Engineer: This site on thymidylate kinase is crowded with lysines and arginines, with hydrophobic side chains and a few acids among them. How does a minibinder of 93 residues accommodate that mixture?

The target sequence is: MKKKGLYIVFEGIVGCGKTVQSRLLANRLREEYPRREVLWTREPGGSEIAGQIRKIVQATEFEEEIDPICEAYLYAASRAHTLRRVVAPVIKRHGIVISDRSYLTSVAYQGAARGLDPELVLEINKVAVDGMIPDAVFFLDVTPGVALARSRDKLGDKFERYDVDFYIRAIDGYEVAQKMLKDVWHRIDGSNEIDKIHDKIWDQVLKLLHEPSEK

The starting binder is: MDFDFDEDEEVDFDDLDLDDLEAAEDVLDILEMLESGNINEERAFRDIEELISSLPSDSDPRKVAEKLFNFLRKKYENGSNVVSAVKDFLRSQ

Predicted starting complex, target first:
């Protein structure tokens, strides 16, 4: 019997371990369920057009600074394309999509951290999301101090674009996202060992895999 | 062990598309998992290939991953720590 399609999202501030954990989950699903379609993707990006939007929104070659509303719309535009053209088809085929970030990142970053109203960011993303609500959100919770230390160790000082206060506000934005999606929200202590974090995630995903399809 | 020393050949990191800061950090995360033994080289290669395929690049993700791992093997054979070599390159950008 085929299971329903699953849309699983990984969230957290930079340095929280999202890619490590999303890759471990994707690989294990492919190994243990080789007949099940598994797509790993990321936002912004995940397709050719969405990738070009990612380049624009993250570009440093412009002399002008991007307006926060323009930034929010560009992230939403990238998301709209990937969700409709890449993610939704896999879900409709009863596949599993594992996404590194989602519109919940925009609530945290463009909303709380950049100073836009989180409700405004949700309105900007309403059409882009098109009712595609995650079946699970894994929020990898680390302190801003730990996250910045990990990022600095990897990339050095020249990539410190935001201060600790930005990431404190981003975490506050994730608390808003948690309240909106409390039934599917799974907070994971990102300071634990990689394998222990993965085991907690795997246990939750197993529950989703064994849930009967509604309707 | 006697290695082939083509030490003048430089890897063009523009082919790796590591100017994307989040992608560079993700590549380093995967390489650190490889060094710690959490994943093997085959899985690290496939993970990096898939990550590169998610980026806005005209380059073939497999060829870019092959160039990275060839670079890393040369650094390892010359006694360099692989992750540190990539970190030093990224910090110099």
């Amino acid at each position: 019997m085929k299971k329903k399609g699953l849309y699983i999202v990984f969230e957290g501030i930079v340095g929280c371990g999202k890619t490590v954990q999303s890759r471990l989950l994707a690989n294990r699903l492919r190994e243990e369920y080789p007949r099940r379609e598994v797509l790993w993707t990321r936002e912004p990006g995940g397709s050719e057009i969405a990738g070009q939007i990612r380049k624009i929104v993250q570009a440093t070659e412009f002399e002008e600074e991007i307006d926060p509303i323009c930034e929010a719309y560009l992230y939403a535009a990238s998301r709209a394309h990937t969700l409709r053209r890449v993610v939704a088809p896999v879900i409709k085929r009863h596949g599993i999509v594992i996404s590194d970030r989602s519109y919940l990142t925009s609530v945290a970053y463009q909303g709380a951290a950049r100073g836009l109203d989180p409700e405004l960011v949700l309105e900007i993303n309403k059409v882009a999301v098109d009712g595609m609500i995650p079946d699970a959100v894994f929020f990898l919770d680390v302190t801003p101090g730990v996250a910045l230390a990990r990022s600095r160790d990897k990339l050095g000082d020249k990539f410190e674009r935001y201060d600790v206060d930005f990431y404190i506000r981003a975490i506050d934005g994730y608390e808003v996202a948690q309240k909106m999606l409390k039934d599917v929200w799974h907070r994971i202590d990102g300071s634990n060992e990689i394998d222990k974090i993965h085991d907690k995630i795997w246990d939750q995903v197993l529950k989703l895999l064994h849930e009967p399809s509604e309707k | 062990m006697d290695f082939d020393f083509d030490e003048d050949e430089e890897v063009d990191f523009d082919d790796l598309d590591l100017d994307d800061l989040e992608a560079a950090e993700d590549v380093l995360d995967i390489l650190e998992m490889l060094e710690s033994g959490n994943i093997n080289e085959e899985r690290a290669f496939r993970d990096i290939e898939e990550l590169i395929s998610s980026l806005p690049s005209d380059s073939d993700p497999r060829k870019v991953a092959e160039k990275l791992f060839n670079f890393l093997r040369k650094k390892y054979e010359n006694g360099s720590n692989v992750v540190s070599a990539v970190k030093d390159f990224l910090r110099s950008q």

Analyst: Every structure and outcome here is a computed prediction, untested by experiment. Each trial modifies the incumbent, the best design so far, and is compared with it.

Engineer: What comes of the loop swaps D8->N and S57->P, with D60->I in helix 3?

Analyst: Predicted binding is stronger, and all three carry forward. P57 grazes target G51, Q52 and K55 where serine had no lasting contact, while positions 8 and 60 have none before or after. The binder shifts, bringing its F13 against target K158 and adding backbone hydrogen bonds to target R161. No single swap can take the credit.

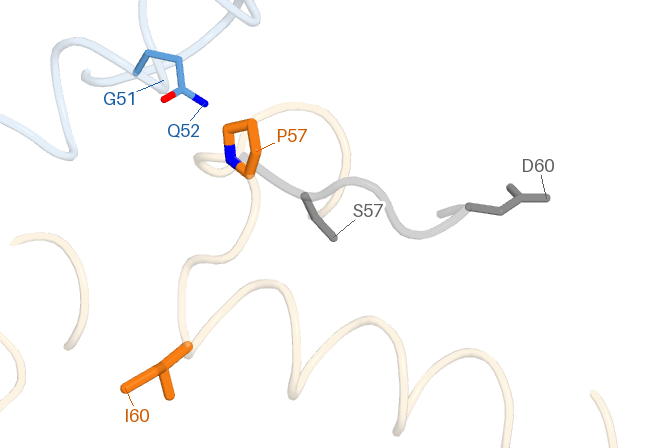
S57->P and D60->I are shown with target G51 and Q52, with old side chains gray, new ones orange and target residues blue. Each close-up shows one of several predicted models, with close polar atoms joined by dashes; the text counts only contacts that most of the models share.

Engineer: How about A24->G in helix 1 with P56->F in a loop?

Analyst: The pair is predicted to be strongly deleterious. A24 rests against target L155, and P56 against target G51 and R54. Neither replacement holds a contact, and the pose moves. Glycine may also loosen the helix.

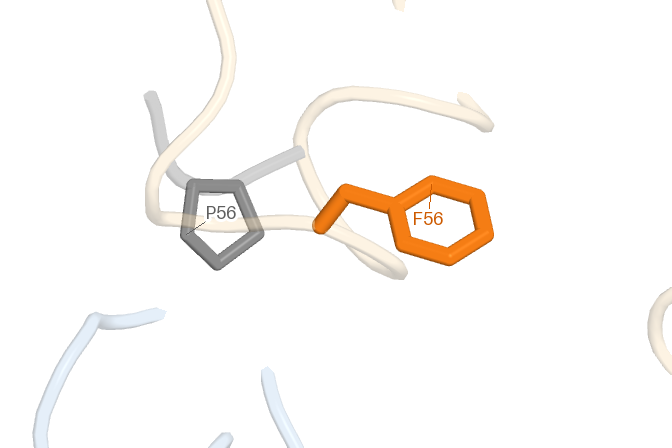
P56->F is shown with the old binder laid onto the new pose, with no target residue near enough to draw.

Engineer: And E25->I with E32->K, both in helix 1?

Analyst: Together they are predicted to be neutral, so the incumbent stays. I25 gives up a hydrogen bond to target S151 but lies against that residue, L155 and F159. K32 trades contact with target K154 for a salt bridge to target D153. Gains and losses may cancel.

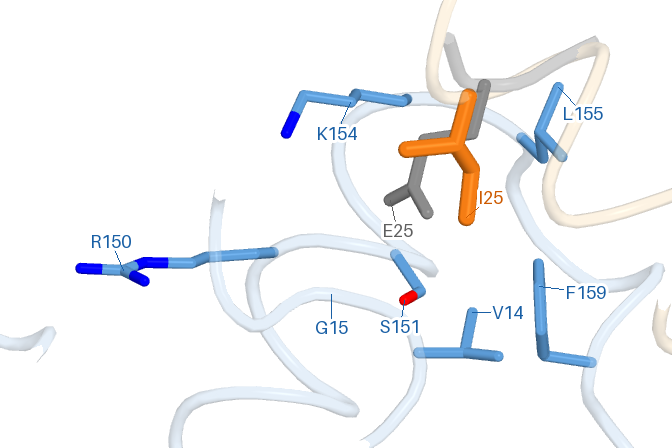
E25->I is shown among target S151, K154, L155 and F159.

Engineer: What do L28->F and D29->Y do in that helix?

Analyst: They make predicted binding far weaker. In the incumbent, L28 meets target K154 and L155, while D29 touches target V20 and pairs with K154. The variant cannot be placed reliably, so added bulk and lost charge are only possible causes.

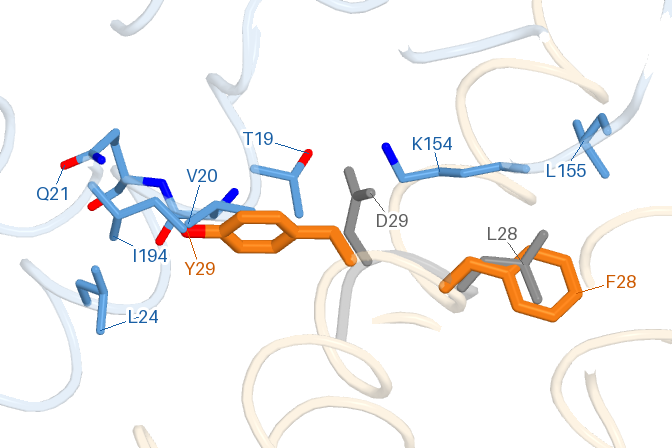
L28->F and D29->Y are laid onto the earlier pose, near target V20, K154 and L155.

Engineer: What about E50->Y alone, in helix 2?

Analyst: It is predicted to be highly deleterious. The glutamate forms salt bridges with target R23 and R30, which an uncharged ring cannot replace. That may be why no dependable pose emerges.

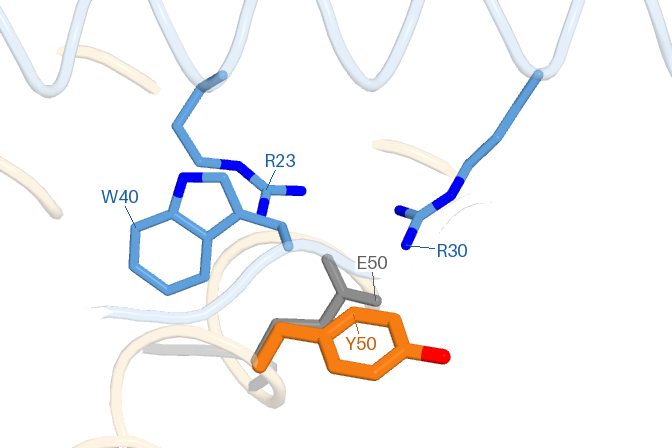
E50->Y is laid onto the earlier pose, beside target R23, R30 and W40.

Engineer: How does the loop swap F13->D fare?

Analyst: Predicted binding is weaker. Aspartate forms a salt bridge with target K158 in place of the ring's packing, but binder L18, D19 and D20 lose hydrogen bonds to the target. The new charge pair apparently fails to compensate.

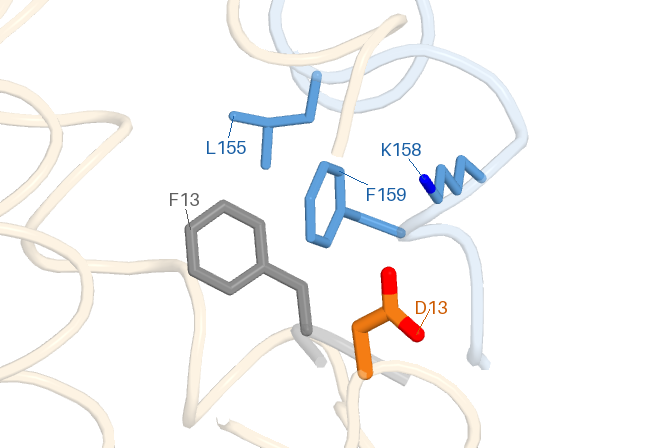
F13->D is shown with target L155, K158 and F159.

Engineer: Suppose L16->Y and D17->K in the loop come with E22->D in helix 1?

Analyst: That set is predicted to bind much more weakly. Position 16 loses its backbone hydrogen bond to target R161, and position 17 its salt bridge to target R54. D22 still pairs with target K18 and R101 and adds R42, but leaves target V14. The charge reversal is a plausible cause, though it is not isolated.

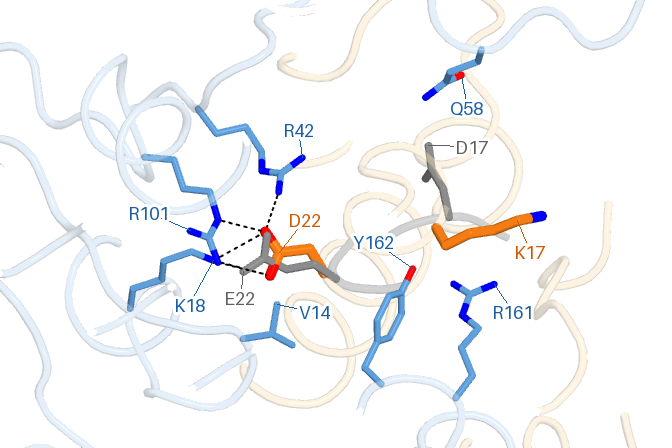
E22->D and D17->K are shown with target V14, K18, R42, R101 and Y162.

Engineer: What happens with E32->Q in helix 1?

Analyst: Predicted binding is essentially unchanged, and the swap is not kept. Glutamine only brushes target K154, where glutamate rests against it, suggesting that this contact matters little.

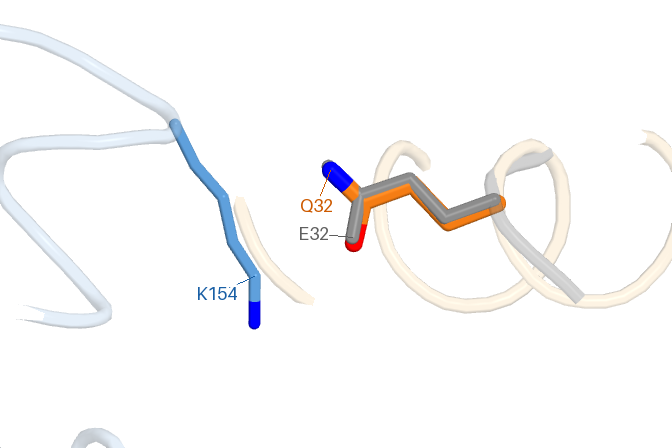
E32->Q is shown beside target K154.

Engineer: And L28->I, a turn earlier?

Analyst: This swap is predicted to be beneficial and joins the incumbent. Isoleucine keeps leucine's contact with target K154 but drops L155. Binder E25 gains a salt bridge to K154, and binder E50 and S54 reach target W40, while some other contacts lapse. The benefit may come from that wider adjustment, since the local contacts do not explain it.

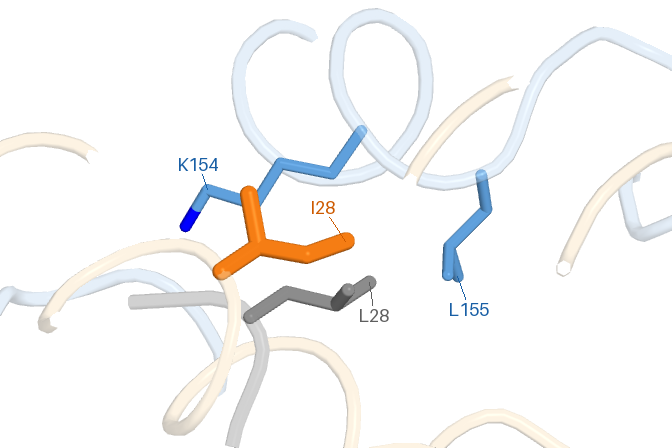
L28->I is shown with target K154 and L155.

Engineer: What follows from D26->L in helix 1 plus E50->W in helix 2?

Analyst: Predicted binding is far weaker, with no trustworthy pose. In the incumbent, D26 hydrogen-bonds to target T19 and pairs with target R42, while E50 bridges target R23 and R30. Hydrophobic replacements cannot supply those charge pairs, although the blame cannot be divided between them.

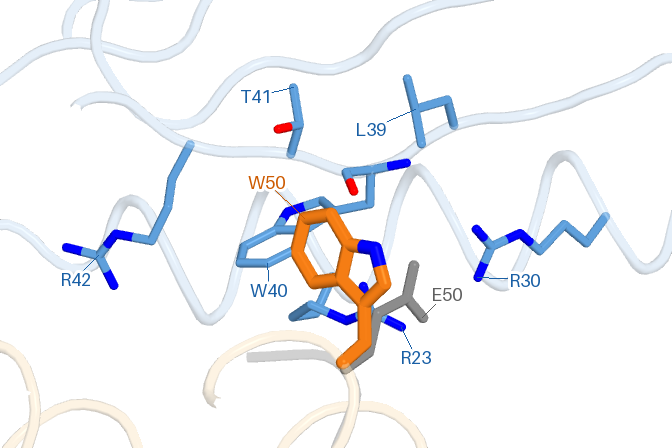
E50->W is laid onto the earlier pose, near target R23, R30 and W40.

Engineer: How does D15->T in the loop compare?

Analyst: It is predicted to be neutral, so D15 stays. Aspartate only skims target R161 and threonine has no persistent contact, which fits a peripheral position.

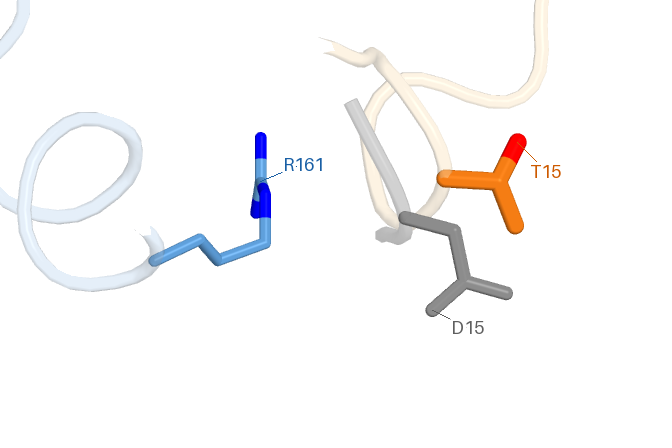
D15->T is shown with target R161.

Engineer: What does E50->R do?

Analyst: The prediction is severely deleterious. A positive side chain replaces the acid that pairs with target R23 and R30. Repulsion is a reasonable inference, but the pose is too uncertain to show it.

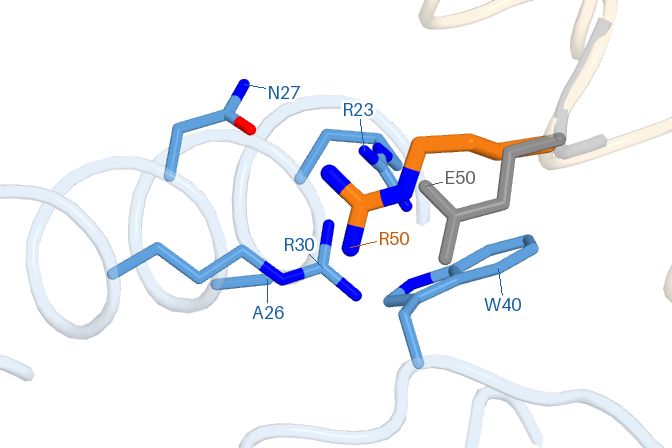
E50->R is laid onto the earlier pose, among target R23, N27, R30 and W40.

Engineer: And D26->S in helix 1 with L90->I in helix 4?

Analyst: Predicted binding is stronger, and both enter the incumbent. Serine keeps the hydrogen bond and packing with target T19. It loses the salt bridge to target R42 but also removes a negative charge near target D100, which may relieve repulsion. I90 touches target L155 just as leucine does. Either swap could be responsible.

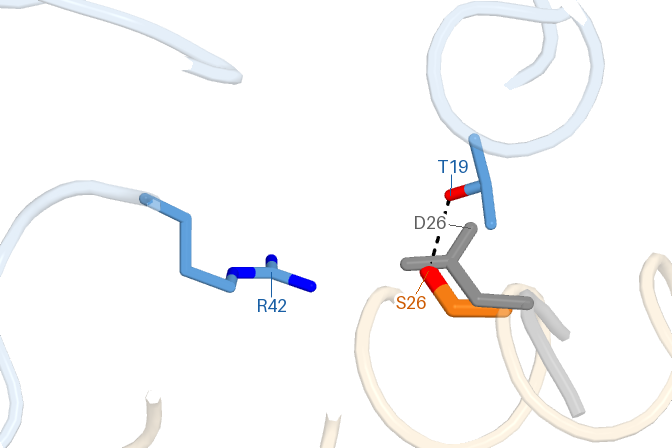
D26->S is shown with target T19 and R42.

Engineer: What about E50->Q?

Analyst: Much weaker binding is predicted. Glutamine is nearly glutamate's size, yet it loses the salt bridges to target R23 and R30 and only grazes R23 and W40. Binder R43 also loses its pairing with target E31. Missing negative charge fits every replacement tried at position 50.

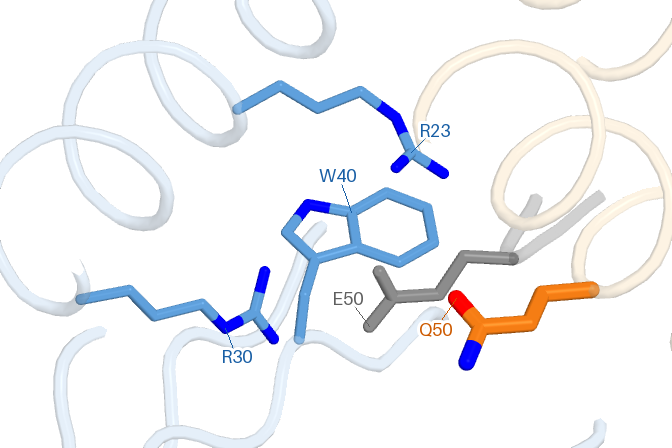
E50->Q is shown with target R23, R30 and W40.

Engineer: How do F13->Q and D17->V in the loop fare with I90->Q in helix 4?

Analyst: They are predicted to be strongly deleterious together. Q13 still lies against target K158, and Q90 keeps target L155 while adding a hydrogen bond to the backbone of target K154. V17 touches target Q58 instead of pairing with R54, and binder D14 loses its bridge to K158. Those lost charge pairs may outweigh the gains.

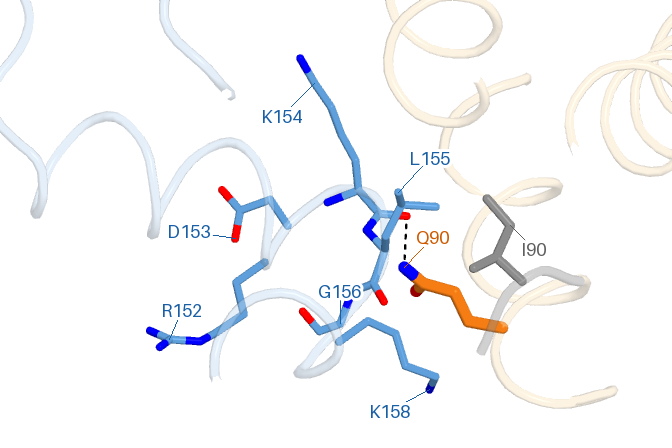
I90->Q is shown near target D153, K154, L155 and K158.

Engineer: And R43->M in helix 2 with Q93->N at the binder's tail?

Analyst: Predicted binding is weaker. Methionine preserves contact with target N27 but loses arginine's salt bridge to target E31. Position 93 only brushes target K158 either way, so the lost bridge is the likelier, though unproven, cause.

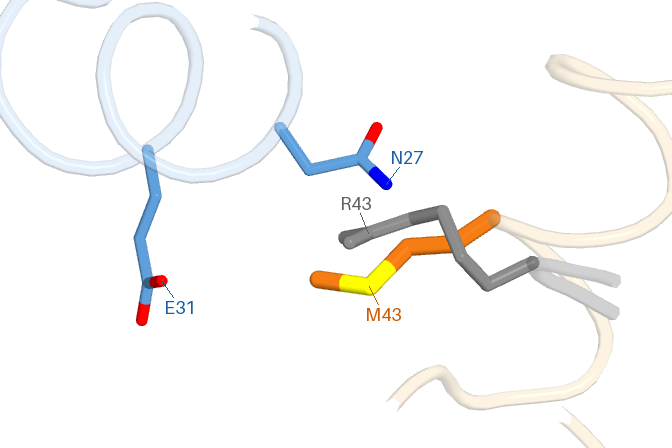
R43->M is shown with target N27 and E31.

Engineer: Which design is best overall?

Analyst: It is the incumbent carrying D8->N, D26->S, L28->I, S57->P, D60->I and L90->I. Its predicted binding is far stronger than the starting design's, and its interface is modelled with confidence.

Its sequence is: MDFDFDENEEVDFDDLDLDDLEAAESVIDILEMLESGNINEERAFRDIEELISSLPPDSIPRKVAEKLFNFLRKKYENGSNVVSAVKDFIRSQ

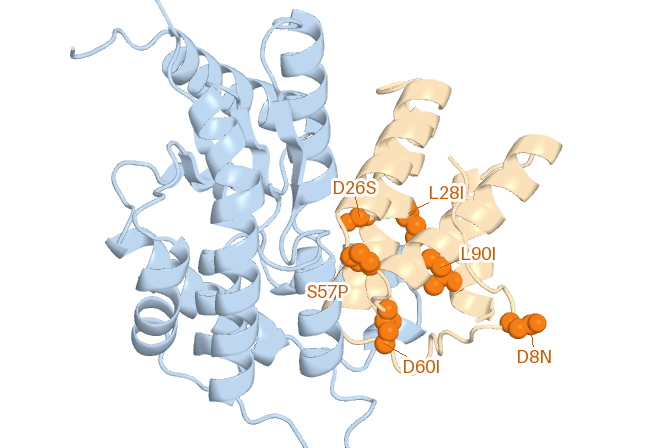
The whole final complex is shown with the target pale blue, the binder pale orange and side chains that differ from the start as orange spheres.

Engineer: So what does this target want from a binder?

Analyst: The predictions favor acids placed against its basic residues. The clearest case is binder E50, facing target R23 and R30. In the modelled interface, binder D17, D19 and D20 also pair with target R54, binder E22 with target K18, R42 and R101, and binder E25 and D29 with target K154. Near the target's acids the preference appears to change, though the evidence comes from combined swaps: a small polar serine at binder position 26, and arginine at 43.

Hydrophobic packing complements those charges. Binder L18 and L21 sit against target F159 and Y162, binder F13 against target K158, and binder I28 and I90 against target K154 and L155 respectively.

The predictions argue against removing the acid at position 50 or exchanging the ring at 13 for aspartate. They also disfavor the combinations that put aromatics at 28 and 29, remove the acid at 17, or give up the packing of binder A24 and P56.